# A minibinder against an alphaproteobacterial acyl-CoA thioesterase

Target, an acyl-CoA thioesterase from Alphaproteobacteria (possibly one domain of it): MIETYKGVVHPVLCDVMGHMTTRHYAAAFDDASYHLAHACNLPVDDKNGFVDLELTLKFLAELRTGDIFVIRSAITGIGNSSFGARHKMVNCMNNSVAAVQEATYACFDLVKRKSVPLPDAFRERAESLLISESD

Starting binder, 72 residues: SDYETTITIRFHYPDADGRPAFPGDEPSSSATDDDDPVAEEALREAKDPFAGRLADSMDITVTRRRLPRPGQ

Predicted complex (target, then binder):
């Protein structure tokens, strides 16, 4: 896995109980997806990119004001136009897993709004980040 | 902390006929979860980061499962 995000739980990200809200977990995972795509040489611009097909977010522990967290990401599968990823959010204060996202993405023509085959440069890099886990 | 909350989001994109389609996959759908206030808040919170995405619609499922008391 590679590090795809590092964040701080600022008070503004929290509810009145001082816990980071679900939207900010999702936003950090979204940032992690872009870092993973760039790490795999997937072009992202005004015409090329990727879209979310399916996201499964598991929330396992609360993050509190002042906590430091990281997201670590890996490739879980490589299709013709789609790829899978796992993102693990880890609380650096206690090394616990705060949340996990399983994701499926498609390489996408943003103008035509259609999936396109994954580029060869992406496949080569993504294979080096591929994990095999029976979950 | 005693619960695992799971949010699953499936995104639908238009095709040439205006019907929903997944790129390269058959369309699928899931029911929305509206059975408790904690799930309703999680649903609302999950929708906000995805506002303005290219998808025509989203199917969002929220479930909460009581965790066993932690031993390790």

The site combined a β-strand, a helical patch and a neighbouring surface around target Phe108 and Arg113. The binder's first strand paired with the target's, with backbone hydrogen bonds running from binder Thr5, Ile7, Ile9 and Phe11 to target Phe59, Leu57, Leu55 and Leu53, respectively. The binder's helix lay against target Thr22, Arg23 and Ala26, while its loops reached target Asp30, Asp52, Phe108 and Arg113.

All structures and outcomes here were computed rather than measured, and real binding may differ. Each mutant was compared with its parent, the best design up to that point.

## 1. Binder positions 8 and 22

Histidine in place of Thr8, with leucine in place of Phe22: a probable wash for predicted binding. On the strand, Thr8 had rested against target Glu54 and hydrogen-bonded to target Thr56, whereas histidine only grazed the surface. In the loop, Leu22 settled against target Leu53, Phe108 and Ser115, where phenylalanine had made little contact. A loss and a gain may have cancelled, though neither edit was tested alone. The starting design remained the parent.

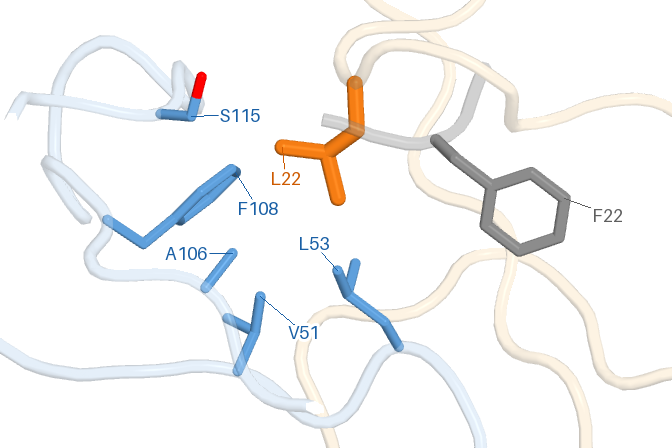
Leucine (orange) in place of binder Phe22 (gray), with target residues in blue, including Leu53, Phe108 and Ser115. Only one of the repeated predictions is pictured each time, with dashes for its possible hydrogen bonds; only those that persist from model to model count as bonds in the text.

## 2. Binder position 48

With glutamate in place of Asp48, predicted binding was essentially unaffected. Either acid formed a salt bridge from the binder's helix to target Arg23. The flexible arginine could apparently accommodate a partner one methylene longer, and the edit was not kept.

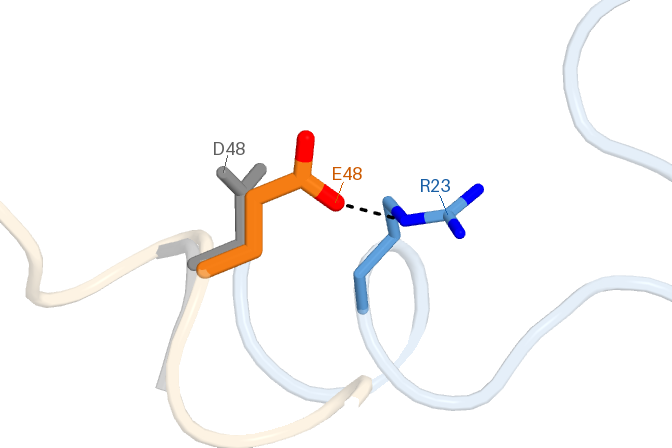
Glutamate in place of binder Asp48, beside target Arg23.

## 3. Binder positions 14 and 50

Leucine in place of Pro14, together with tyrosine in place of Phe50, was predicted to be highly beneficial for binding relative to the parent. Proline had leaned on target Arg113, while Leu14 made a backbone hydrogen bond to it. In the helix, Tyr50 kept the old ring's contact with target Leu55 and also reached target Ala26. Elsewhere, binder Ala21 met target Phe108, and binder Glu45 lost its salt bridge to target Arg23.

Removing proline's backbone constraint may have let the loop sit better, or tyrosine may have fitted the helical patch more closely. The credit could not be divided, and both edits were carried forward.

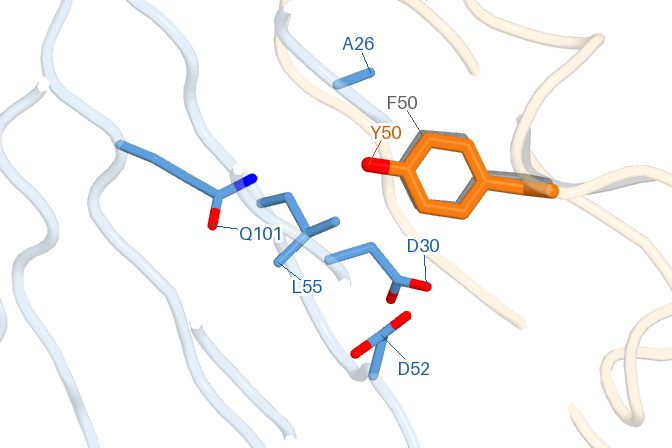
Tyrosine in place of binder Phe50, with target Ala26, Asp30, Asp52, Leu55 and Gln101.

## 4. Binder position 49

Histidine in place of Pro49: a probable improvement in modelled binding. Proline had lain against target Arg23 and Ala26. Histidine covered target Ala26 and Ala27 and hydrogen-bonded to target Asp30, although binder Arg53 gave up its salt bridge to target Asp52.

An imidazole ring offers a flat face to small alanines and a hydrogen-bond donor to a carboxylate, which plausibly suited this patch. Removing proline may also have eased the binder's helix. This mutant became the parent.

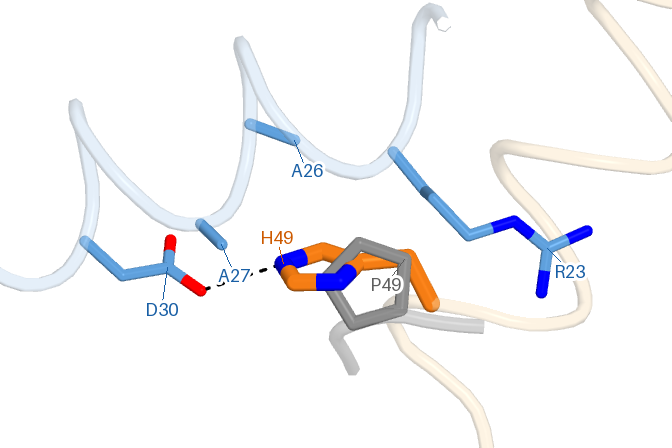
Histidine in place of binder Pro49, with target Arg23, Ala26, Ala27 and Asp30.

## 5. Binder position 11

With isoleucine in place of Phe11, predicted binding suffered. The phenylalanine had spread across target Asp52, Leu53 and Leu55. Isoleucine preserved the backbone hydrogen bond to target Leu53 but packed only against Asp52. Binder Ile9 and Tyr13 picked up contacts with the target leucines, apparently without making up for the ring. Phe11 was retained.

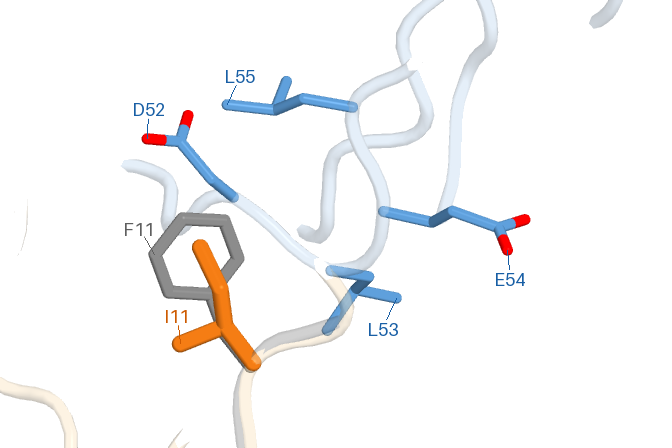
Isoleucine in place of binder Phe11, along target Asp52 to Leu55.

## 6. Binder position 11

Valine in place of Phe11 was expected to be severely detrimental to binding relative to the parent. Valine kept the strand pairing and touched target Asp52 and Leu53, but fell short of Leu55. Binder Thr8 also lost its hydrogen bond to target Thr56.

Both β-branched replacements thus missed target Leu55, and the smaller fared worse. This suggested that the position needed bulk and reach as well as hydrophobicity. The parent stood.

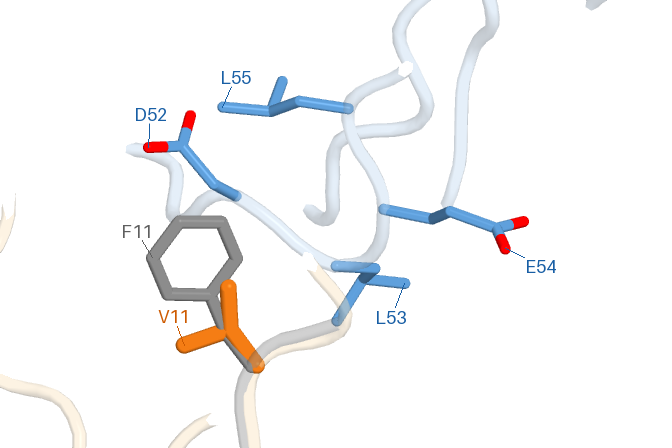
Valine in place of binder Phe11, along target Asp52 to Leu55.

## 7. Binder positions 9 and 54

Methionine in place of Ile9, with phenylalanine in place of Leu54: a probable impairment of predicted binding. Met9 added side-chain contact to the existing backbone bond with target Leu55. In the loop, Phe54 still met target Phe108 and spread onto Leu110 and Arg113, but lacked leucine's backbone hydrogen bond to that arginine.

The larger ring may have displaced the loop, though methionine could also have been responsible. More packing did not make a better design here, and both edits were dropped.

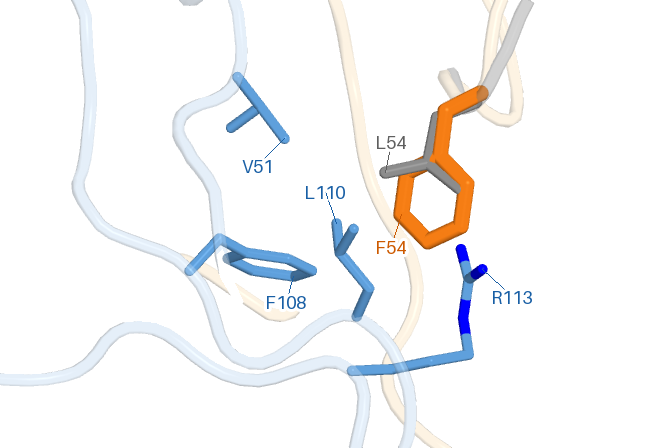
Phenylalanine in place of binder Leu54, with target Val51, Phe108, Leu110 and Arg113.

## 8. Binder positions 9 and 45

As for leucine in place of Ile9 with glutamine in place of Glu45, computed binding hardly moved. Leu9, like methionine, kept the strand pairing and gained contact with target Leu55, while binder Thr8 lost its hydrogen bond to target Thr56. On the helix, Gln45 reproduced glutamate's hydrogen bonds to the backbone of target Thr22 and Arg23. Extra packing from position 9 again came without a net gain, and neither edit was kept.

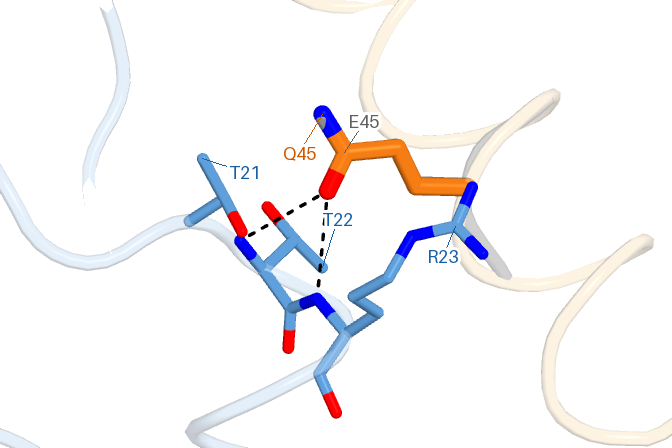
Glutamine in place of binder Glu45, with target Thr21, Thr22 and Arg23.

## 9. Binder positions 49 and 50

Phenylalanine in place of both His49 and Tyr50 was predicted to be detrimental to binding. The new rings preserved the packing, position 49 against target Ala26 and Ala27 and position 50 against target Leu55. However, the hydrogen bond to target Asp30 disappeared, and binder Glu45 lost its hold on target Thr22 and Arg23.

Phenylalanine has no side-chain donor to offer a carboxylate, so the result fitted a role for histidine's polarity. The loss of tyrosine's hydroxyl may have contributed too. His49 and Tyr50 stayed.

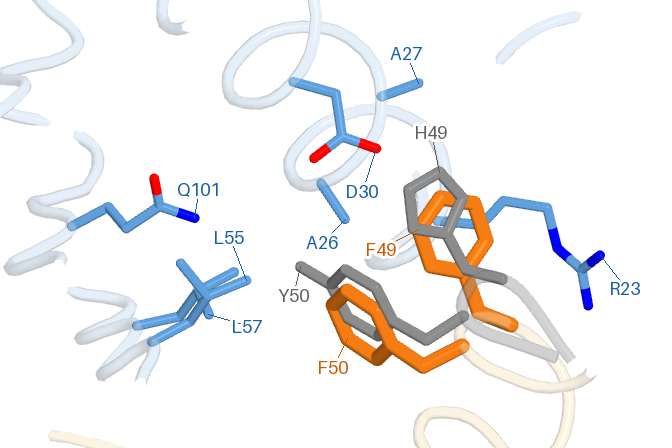
Phenylalanine in place of binder His49 and Tyr50, with target residues including Ala26, Ala27, Asp30 and Leu55.

## 10. Binder position 45

Serine in place of Glu45: probably a wash, by prediction. Glutamate had rested on target Thr22 and bonded to the backbone there and at Arg23, whereas the short serine only brushed these residues. Those contacts therefore seemed to contribute little, perhaps because water could satisfy the same groups. The parent was unchanged.

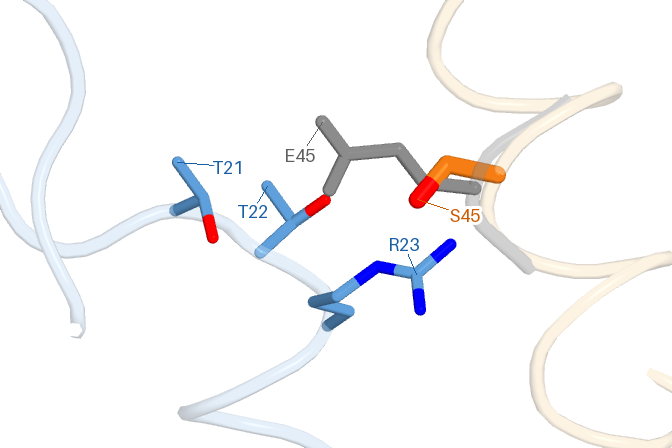
Serine in place of binder Glu45, with target Thr21, Thr22 and Arg23.

## 11. Binder positions 4 and 14

With tyrosine in place of Glu4 and glutamine in place of Leu14, modelled binding stayed about level. Near the start of the strand, Tyr4 kept glutamate's contact with target Leu60 and added target Lys58. Gln14 made the same backbone hydrogen bond to target Arg113 as leucine had, so that bond apparently needed no hydrophobic side chain. Neither edit was adopted.

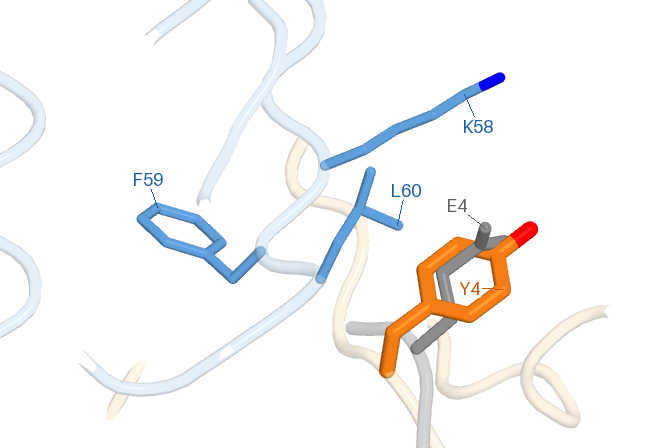
Tyrosine in place of binder Glu4, with target Lys58, Phe59 and Leu60.

## 12. Binder positions 21 and 48

Leucine in place of Ala21, with serine in place of Asp48, was expected to be neutral for binding relative to the parent. Leu21 met target Phe108 from the loop, as alanine had. Serine gave up the salt bridge to target Arg23, and binder Leu14 lost its backbone bond to target Arg113. Either these polar contacts mattered little or the larger leucine compensated for them. The parent stood.

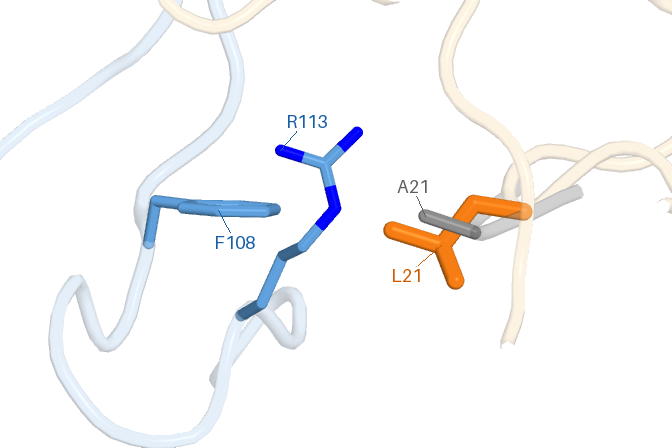
Leucine in place of binder Ala21, with target Phe108 and Arg113.

## 13. Binder position 14

Glutamate in place of Leu14: a probable draw in predicted binding. The backbone hydrogen bond to target Arg113 persisted, but the new carboxylate formed no salt bridge with it. The side chain presumably pointed toward solvent, where a complementary charge would earn little. Leu14 stayed.

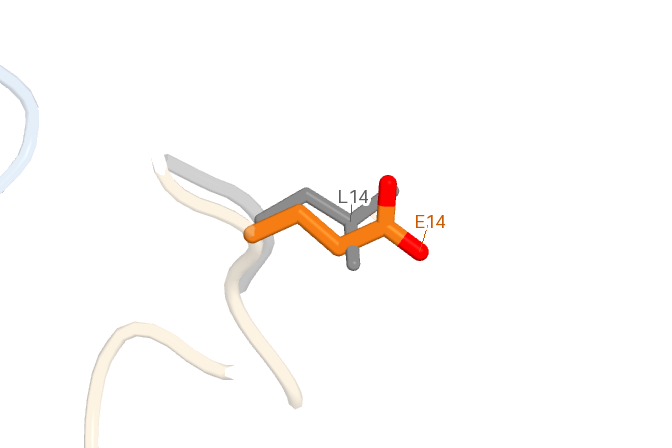
Glutamate in place of binder Leu14, with no target residue near enough to draw.

## 14. Binder position 14

In the case of lysine in place of Leu14, predicted binding was largely unaffected. The backbone still bonded to target Arg113, despite the like charge. Hydrophobic, neutral polar, acidic and basic residues had now performed similarly here, suggesting that any contribution of this position to mutant 3 came from removing proline. Lysine was not kept.

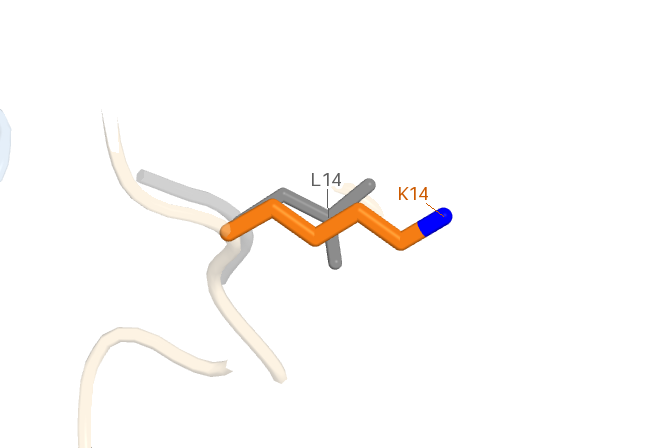
Lysine in place of binder Leu14, with no target residue close enough to show.

## 15. Binder position 7

Leucine in place of Ile7 was computed to be neutral for binding. It maintained the backbone bond to target Leu57 and the contact with target Phe59, and added packing against Leu57. Binder Glu45 also regained its salt bridge to target Arg23. The contacts did not explain why these additions brought no benefit. Ile7 was retained.

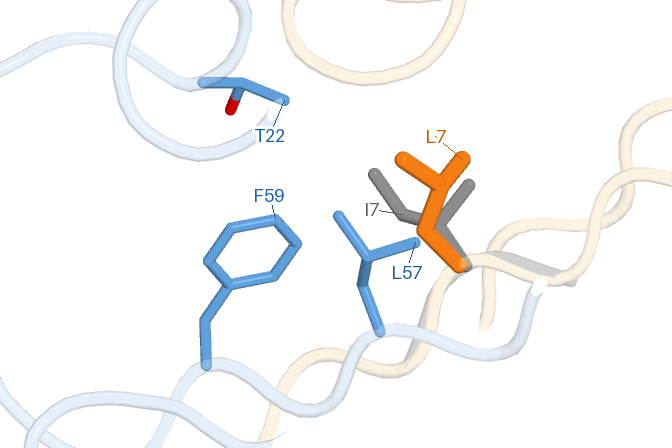
Leucine in place of binder Ile7, with target Thr22, Leu57 and Phe59.

## 16. Binder position 45

Glutamine in place of Glu45, this time alone: a probable wash in modelled binding. Like the acid, the amide lay against target Thr22 and hydrogen-bonded to the backbone of target Thr22 and Arg23. In agreement with mutant 8, the negative charge appeared dispensable. The parent was unchanged.

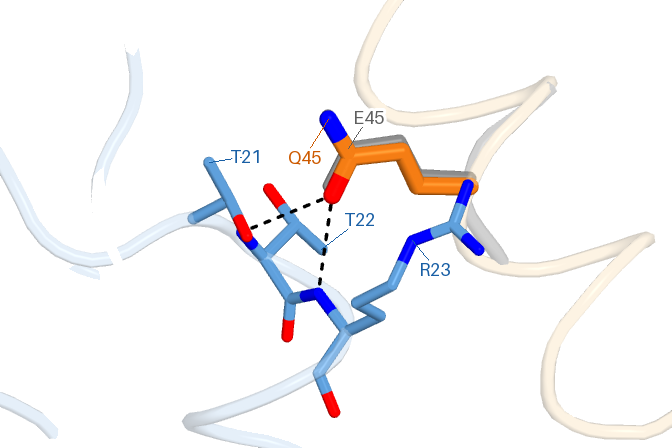
Glutamine in place of binder Glu45, beside target Thr21, Thr22 and Arg23.

## 17. Binder position 45

With lysine in place of Glu45, predicted binding was much the same. Lysine lost glutamate's hydrogen bonds and only skimmed target Thr22, while binder Asp48 lost its salt bridge to target Arg23. Tolerance of both losses suggested that this polar corner bore little of the load. The edit was not carried forward.

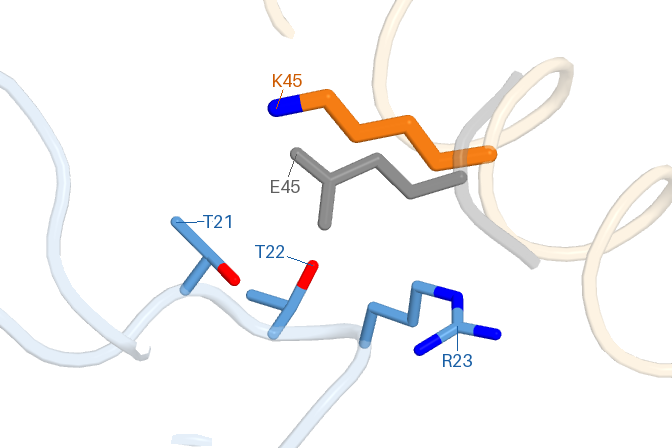
Lysine in place of binder Glu45, beside target Thr21, Thr22 and Arg23.

## What the target wanted from a binder

The best design overall was mutant 4: SDYETTITIRFHYLDADGRPAFPGDEPSSSATDDDDPVAEEALREAKDHYAGRLADSMDITVTRRRLPRPGQ

It carried leucine in place of Pro14, histidine in place of Pro49 and tyrosine in place of Phe50. It was predicted to bind far better than the starting design, and its interface was modelled with confidence.

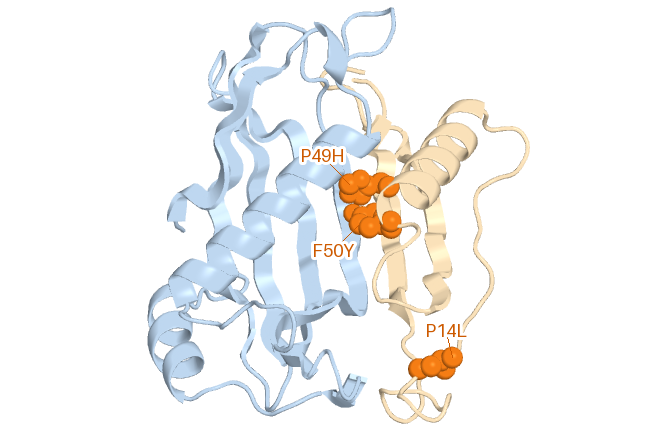
The final complex, with the target pale blue, the binder pale orange and side chains that differ from the start as orange spheres.

The predictions favored a binder whose residues 5 to 11 paired with the target strand from Phe59 to Leu53. The clearest side-chain preference was at binder position 11, where a large aromatic ring reached both target Leu53 and Leu55. On the binder's helix, they favored rings bearing polar groups: histidine at 49, covering target Ala26 and Ala27 and bonding to Asp30, alongside tyrosine at 50 against target Leu55, although tyrosine's own share was never isolated. Near target Arg113 and Phe108, the favored designs had leucine at binder position 54 and any of several non-proline residues at 14.

The predictions argued against smaller β-branched residues at binder position 11, proline at 49, phenylalanine at both 49 and 50, and methionine at 9 combined with phenylalanine at 54. They were largely indifferent to charge at binder positions 14, 45 and probably 48, and showed no net reward for added packing from positions 4, 7 or 9.